User: What are the target and the starting antibody Fv, and how do they fit together?
Target, a helix-turn-helix domain containing protein: MTKPKRPPTNAEFNAAVLDRVIAQAMPADQKGDEFTPADLVARGMTDGSARRFCTQEWKRGALSRRVGMSRLTRRRTWIYKVREGK
Starting design: VH: QVQLQESGPGLVKPSETLSLTCTVSGGYMVLADYSWIRQPPGKGLEWIGYIRPGGGTSYNPSLKSRVTISVDTAKNQFSLNLNSVTAADTAVYYCARQDVVFLPPRGEATLISVWGQGTPVTVSS VL: DIVMTQSPLSLPVTPGEPASMSCRSSQSLLHSNGNNYLDWYLQKPGQSPQLLIYLASNRASGVSDRFSGSGSGTNFTLKISRVEAEDVGVYYCMQNLQTPYTFGPGTKVDIK

In silico complex, binder last:
């Protein structure tokens, strides 16, 4: 989308719009280098400690987060990742 | 970037306790397991065990009656104690971080992704 | 305990040529999740081991694409497409399907 080209057909334009709508409406699955509080609980943390860790470190800017599908619960939730170069 | 550094005495008398400490810099300790691995001179690698901070330990059955691994998260350290050593315990001792890959739907894989430089320990009178 | 064996134990190589080595386990390393819990490490002379391959076929971050792993169940292969002088060292396979984690005896790769 960096420069104009021949005008798209209506079909090409509508397909591009639909792809963006679908991507915005369907959060991606959790990846292997990402985690949720439930993953930390499964590894031995209490639920309260796991949630506080994720929230506090996200607020400090050490973790990033996105909405996604948890591998364990299969529900939409905040999914966390350690920011690169920490 | 995670870095690991072993420290402790390089010479231990028979029947005494070998004590080593690994200092961890970088990363979050709660997101990994921490292990000790040793290598006798000219020989292969032997996994000693790991500790999961906030969780339990797992030890090689060949050593489990003599070994303790512990963690001090406030100091970013984990330690190895091996009791009643003999000449057979002479080796280079490595500390290591085992990173976790979360596999759907409920699996984990562990990767020994970062190793310390190793510290030689000799058991001799 | 899962016993790991490797062959050959000594592998003389010529720079520029391919190399291949095998690892065998006494039990299947294939988990019900579809993954083989087999890793490969390289220990260069005087250095700590470093991770090359995890889950049989995945290259670790920063590892050259000259290295590739394959296999399933009880038989695994590590290949180097074009050997370089820096590839000298001992290559260990390790299973982490169940504790105690166990290493193979190593394949020593050396320049011929």
């Amino acid at each position: 989308m960096t420069k104009p080209k021949r005008p798209p057909t209506n079909a090409e334009f509508n397909a591009a719009v639909l792809d963006r709508v679908i991507a915005q409406a369907m959060p991606a699955d959790q990846k292997g280098d990402e985690f949720t509080p439930a993953d930390l609980v499964a590894r031995g943390m209490t639920d309260g400690s796991a949630r506080r860790f994720c929230t506090q470190e996200w607020k400090r800017g050490a973790l990033s987060r996105r909405v996604g599908m948890s591998r364990l619960t299969r529900r939409r939730t905040w999914i966390y990742k350690v920011r690169e170069g920490k | 970037q995670v870095q690991l550094q072993e420290s402790g005495p390089g010479l231990v008398k028979p029947s005494e306790t070998l004590s080593l400490t690994c200092t961890v810099s970088g990363g979050y300790m709660v997101l990994a397991d921490y292990s000790w691995i040793r290598q006798p001179p000219g020989k292969g690698l032997e996994w000693i065990g790991y500790i999961r901070p906030g969780g339990g330990t797992s030890y090689n059955p060949s050593l489990k009656s003599r070994v303790t691994i512990s963690v001090d998260t406030a100091k970013n350290q984990f330690s190895l104690n091996l009791n009643s050593v003999t000449a057979a315990d002479t080796a280079v001792y490595y500390c290591a971080r085992q990173d976790v890959v979360f596999l759907p739907p409920r699996g984990e894989a562990t990767l020994i992704s970062v190793w310390g430089q190793g510290t030689p320990v000799t058991v001799s009178s | 305990d899962i016993v790991m064996t490797q062959s050959p134990l000594s592998l003389p190589v010529t720079p520029g040529e391919p190399a291949s080595m095998s690892c065998r386990s006494s039990q299947s390393l294939l988990h019900s999740n579809g993954n083989n819990y087999l890793d490969w490490y390289l220990q260069k002379p005087g250095q700590s081991p470093q991770l090359l391959i995890y889950l049989a076929s995945n290259r670790a971050s920063g590892v050259s694409d000259r290295f590739s792993g394959s296999g399933s169940g009880t038989n695994f292969t590590l290949k180097i497409s074009r050997v370089e002088a820096e590839d000298v060292g001992v290559y260990y396979c390790m299973q982490n399907l169940q504790t105690p984690y166990t290493f193979g005896p190593g394949t020593k790769v050396d320049i011929k």

Model: All structures and binding effects here are computed, not measured. Numbering runs sequentially along each chain.

VH makes the contacts. In CDR-H1, Tyr28 lies against target Phe53, Glu57 and Val82, while Val30 meets target Phe53 and Leu31 meets target Phe35. In CDR-H3, Phe102 nestles among target Phe35, Asp39, Arg43 and Arg71. VH Asp33 and Glu108 both form salt bridges with target Arg43.

User: What does replacing VH Arg106 with Thr do?

Model: It is predicted to be harmless. In CDR-H3, Arg only grazes target Arg71 and Leu72. Thr rests against Leu72 and makes a backbone hydrogen bond with Arg71, but brings no net gain, so the parent sequence, the best so far, stays.

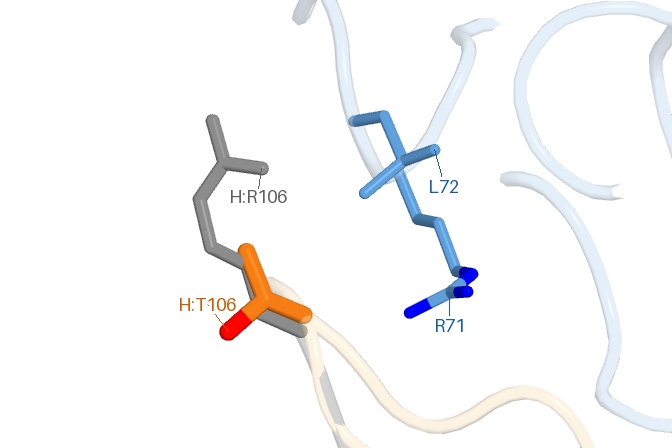
VH Arg106 to Thr beside target Arg71 and Leu72, with the old side chain gray, the new one orange and target residues blue. Here and below, any dashes link polar atoms that lie close in one sampled model; a bond that most other predictions lack is treated as absent in the text.

User: And VH Leu31 to Pro?

Model: The modelled interface holds level, and Leu stays. Pro also contacts target Phe35. Nearby, VH Tyr28 gains target Ala62 but loses Phe53 and its hydrogen bond to Glu57.

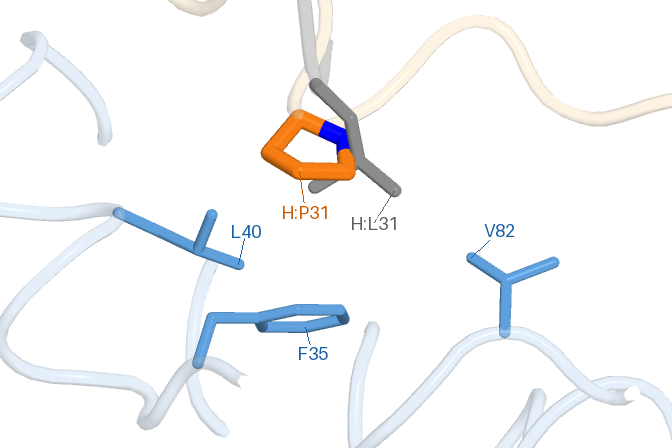
VH Leu31 to Pro near target Phe35, Leu40 and Val82.

User: What about VH Pro105 to Ile?

Model: This is predicted to be tolerated, without displacing the parent sequence. Pro merely brushes target Arg71 and Leu72, and Ile finds no lasting contact, so little seems to rest on this CDR-H3 side chain.

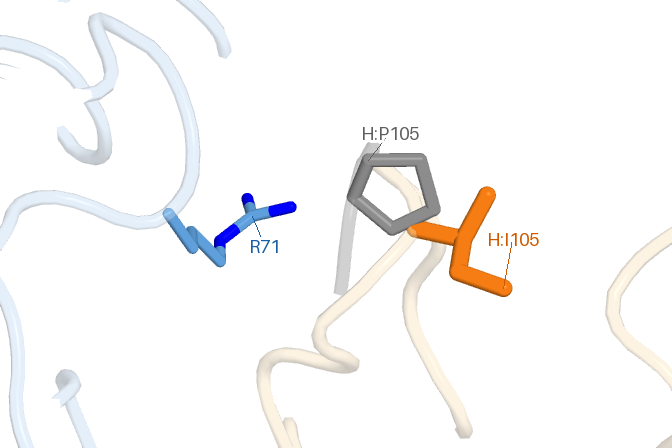
VH Pro105 to Ile near target Arg71.

User: How do VH Leu31 to Ala and Gly107 to Pro fare together?

Model: The pair is predicted to be damaging and is dropped. No reliable binding arrangement emerges. Ala may be too short to reach target Phe35, and Pro may distort the backbone where Gly hydrogen-bonds to target Arg71, but the trial cannot separate these possibilities.

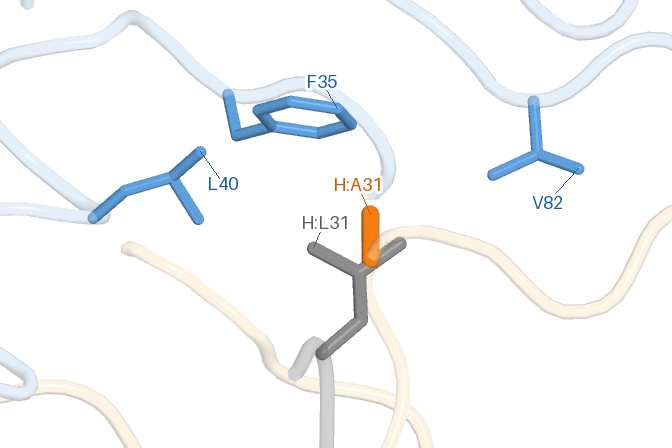
VH Leu31 to Ala near target Phe35, Leu40 and Val82.

User: What happens with VH Phe102 to Trp?

Model: It is predicted to be harmless, and Phe stays. Trp keeps the same packing and the backbone hydrogen bond to target Gly32, and also reaches target Glu34. VH Gly107 loses its bond to target Arg71. The site apparently accommodates a larger ring without rewarding it.

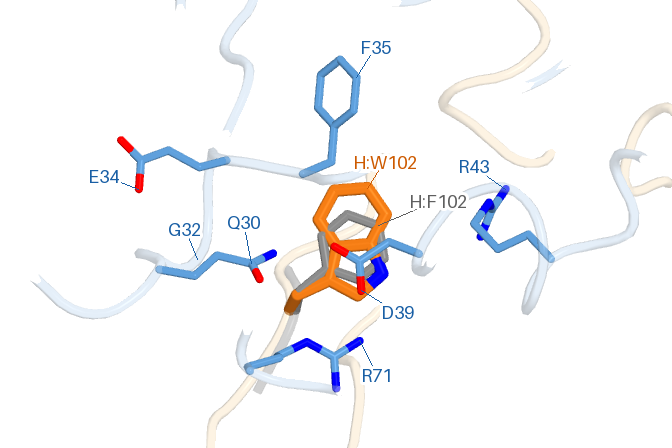
VH Phe102 to Trp among target Gly32, Glu34, Phe35, Asp39, Arg43 and Arg71.

User: And VH Asp33 to Asn with Arg106 to His?

Model: The modelled interface is about as good as before, so neither is kept. Asn trades the salt bridge with target Arg43 for a hydrogen bond, suggesting that a neutral polar partner can serve. His, like Arg, skims target Arg71 and Leu72.

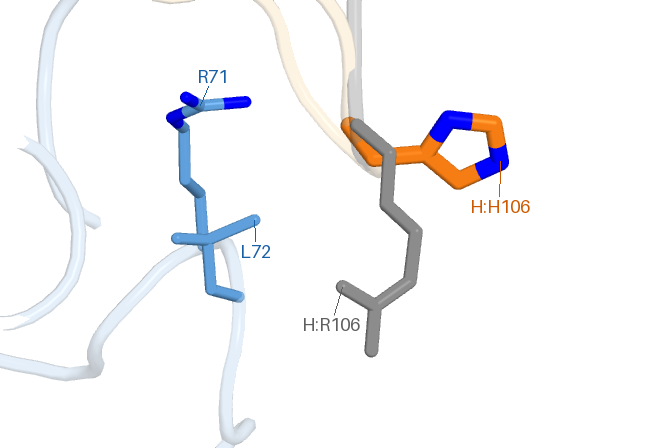
VH Arg106 to His beside target Arg71 and Leu72.

User: What does VH Arg106 to His do alone?

Model: It is predicted to be tolerated, leaving the parent sequence in place. His only grazes target Arg71. That makes it unlikely that His masked a cost of VH Asn33 in the previous trial.

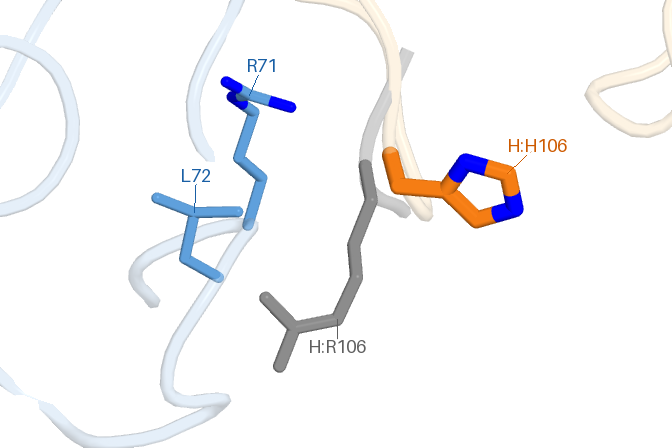
VH Arg106 to His alone, near target Arg71 and Leu72.

User: What about VH Gly54 to Phe?

Model: The modelled interface improves, and Phe joins the parent sequence. In CDR-H2, Gly hardly reaches target Gly44, whereas Phe lies against both Gly44 and Met45. The ring probably buries nonpolar surface on this target loop that Gly left uncovered.

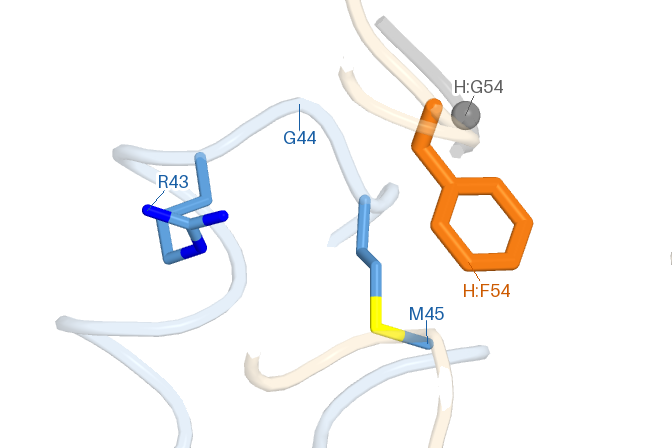
VH Gly54 to Phe beside target Arg43, Gly44 and Met45.

User: How does VH Arg106 to Gly fare?

Model: It is predicted to be harmless but is not adopted. In this parent sequence Arg leans on target Leu72, while Gly just brushes target Arg71, so that packing seems dispensable.

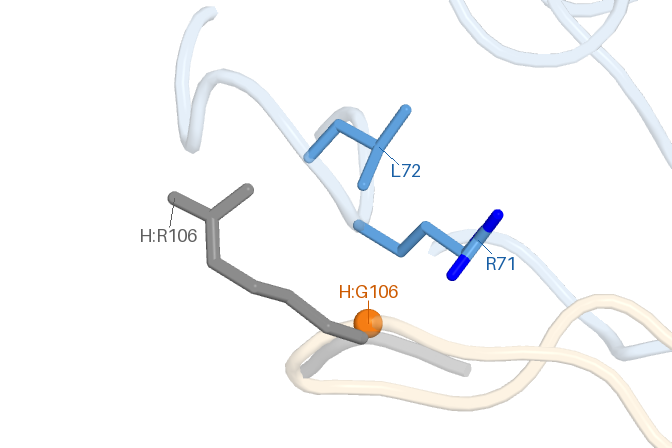
VH Arg106 to Gly near target Arg71 and Leu72.

User: And VH Val101 to Ile with Gly107 to Ser?

Model: Together they are predicted to be advantageous, and both carry forward. Ile contacts target Gly32 as Val did, Ser keeps the backbone hydrogen bond with target Arg71, and VH Val30 gains target Leu40. A fuller fit or a steadier CDR-H3 could be responsible, but neither replacement can be credited alone.

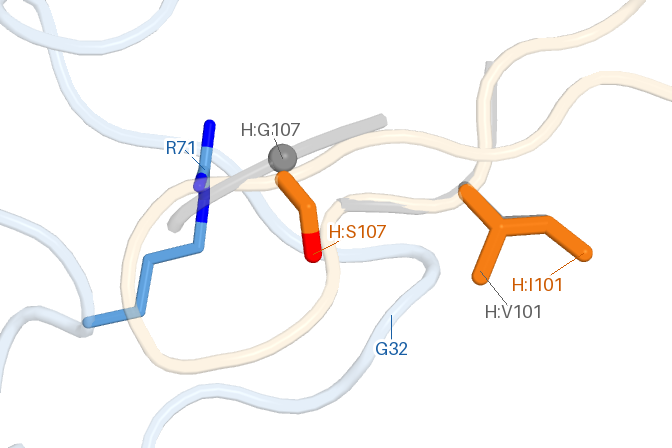
VH Val101 to Ile and Gly107 to Ser with target Gly32 and Arg71.

User: What comes of VH Tyr28 to Leu with Leu103 to Gly?

Model: The modelled interface deteriorates, and both are discarded. Leu28 still touches target Phe53 and Glu57, and exchanges Val82 for Leu63, but cannot make Tyr's hydrogen bond to Glu57. Gly103 loses the backbone hydrogen bond with target Arg71. VH Val30 also loses target Leu40 and its bond to Arg43. Either replacement could be to blame.

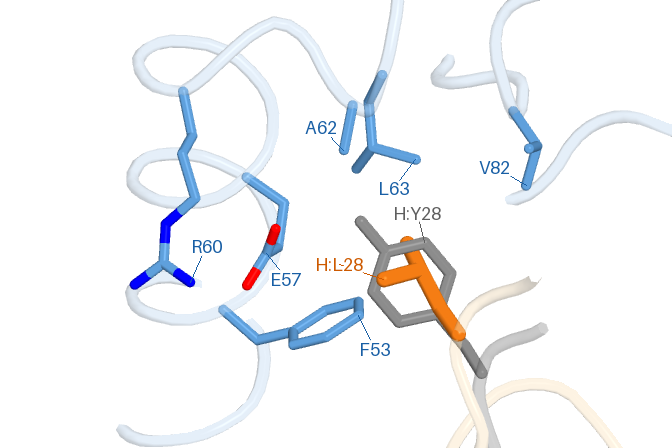
VH Tyr28 to Leu among target Phe53, Glu57, Arg60, Ala62, Leu63 and Val82.

User: What about VH Val30 to Ile with Pro105 to Asp?

Model: This pair is predicted to be helpful and enters the parent sequence. Ile keeps Val's contacts with target Leu40, Met45 and Phe53 and its backbone hydrogen bond to Arg43, perhaps filling that hydrophobic patch better. Asp makes no stable contact, though VH Arg106 gains a backbone hydrogen bond with target Arg71. Their separate contributions are unknown.

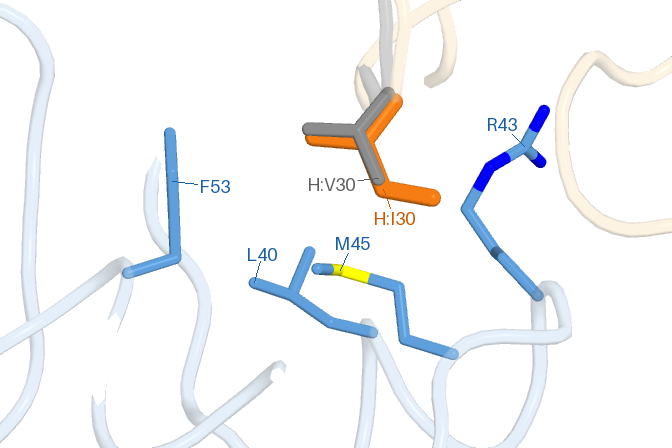
VH Val30 to Ile against target Leu40, Arg43, Met45 and Phe53.

User: And VH Gly55 to Asp?

Model: The replacement is predicted to be advantageous and is kept. Asp, like Gly, only skims target Arg43, while VH Ile30 now rests against that arginine. No new salt bridge appears, but a negative charge in CDR-H2 may help where VH Arg52 sits close to the like-charged target Arg43.

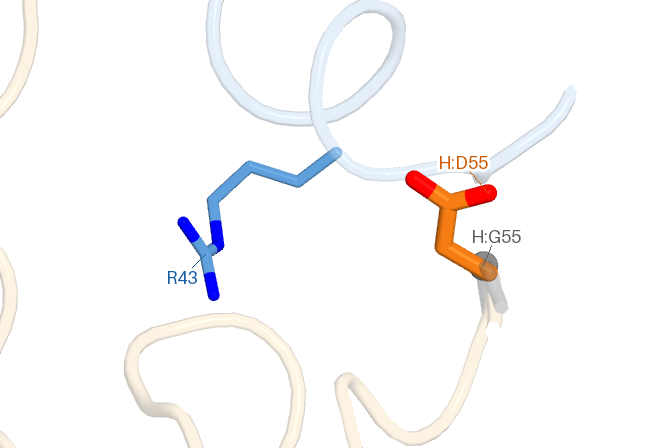
VH Gly55 to Asp near target Arg43.

User: What does VH Arg106 to Gly do in this parent sequence?

Model: Here the modelled interface improves, and Gly is adopted. It keeps the backbone hydrogen bond with target Arg71 but gives up Arg's packing and hydrogen bond with target Leu72. The contacts do not explain the gain. Since the same replacement made no difference earlier, its effect probably depends on the intervening changes, which include both neighbours.

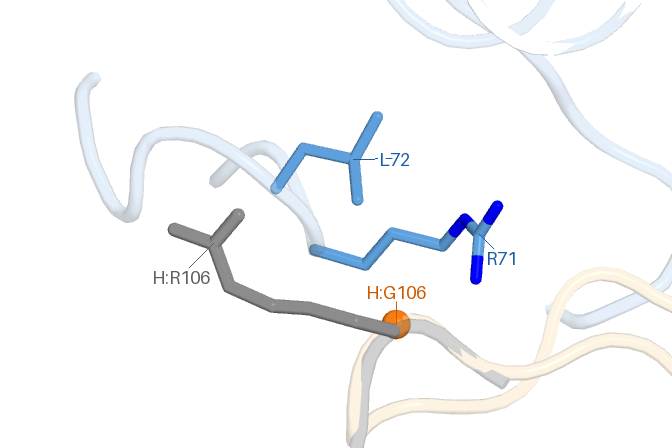
VH Arg106 to Gly beside target Arg71 and Leu72.

User: How about VH Phe102 to Tyr?

Model: It is predicted to be very harmful, so Phe stays. Tyr keeps all of Phe's contacts, but CDR-H1 contacts shift: VH Ile30 loses target Leu40 and its bond to Arg43, and VH Tyr28 exchanges target Leu63 for Ala62. Trp was tolerated in an earlier parent sequence, so a poorly accommodated hydroxyl seems likelier than bulk alone.

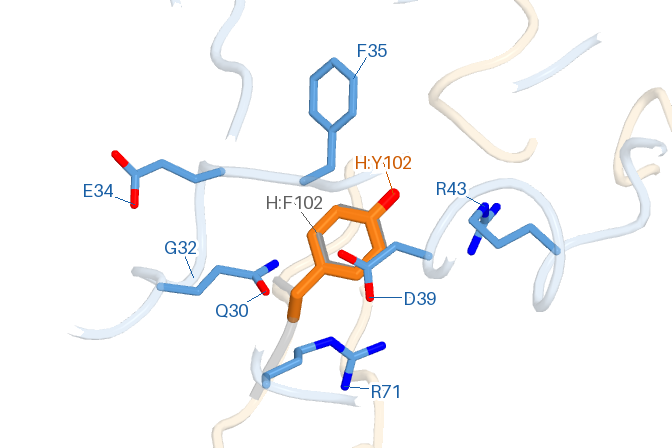
VH Phe102 to Tyr among target Gly32, Phe35, Asp39, Arg43 and Arg71.

User: Which design is best overall?

Model: The best carries VH Ile30, Phe54, Asp55, Ile101, Asp105, Gly106 and Ser107, with VL unchanged. It is predicted to bind far better than the start, with a confidently modelled interface.
Final design: VH: QVQLQESGPGLVKPSETLSLTCTVSGGYMILADYSWIRQPPGKGLEWIGYIRPFDGTSYNPSLKSRVTISVDTAKNQFSLNLNSVTAADTAVYYCARQDVIFLPDGSEATLISVWGQGTPVTVSS VL: DIVMTQSPLSLPVTPGEPASMSCRSSQSLLHSNGNNYLDWYLQKPGQSPQLLIYLASNRASGVSDRFSGSGSGTNFTLKISRVEAEDVGVYYCMQNLQTPYTFGPGTKVDIK

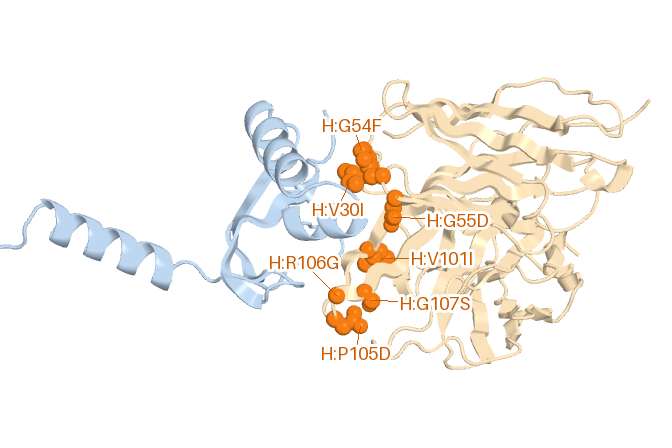
The final complex, with the target pale blue, the binder pale orange and side chains that differ from the start as orange spheres.

User: What does this target want from a binder?

Model: The predictions favor nonpolar packing around a polar anchor at target Arg43. VH Phe102 occupies the site beside target Phe35, Ile30 covers target Leu40, Met45 and Phe53, and Phe54 covers target Gly44 and Met45. VH Tyr28 both packs and hydrogen-bonds to target Glu57 and Arg60.

Target Arg43 suits acidic partners at VH 33 and 108, although Asn is tolerated at 33, and Asp is favored nearby at 55. Target Arg71 is held by the CDR-H3 backbone at VH 103, 106 and 107, with no need for large side chains at 105 or 106.

Above all, the predictions argue against Tyr at VH 102. They also disfavor two VH combinations whose members were not tested singly: Ala31 with Pro107, and Leu28 with Gly103.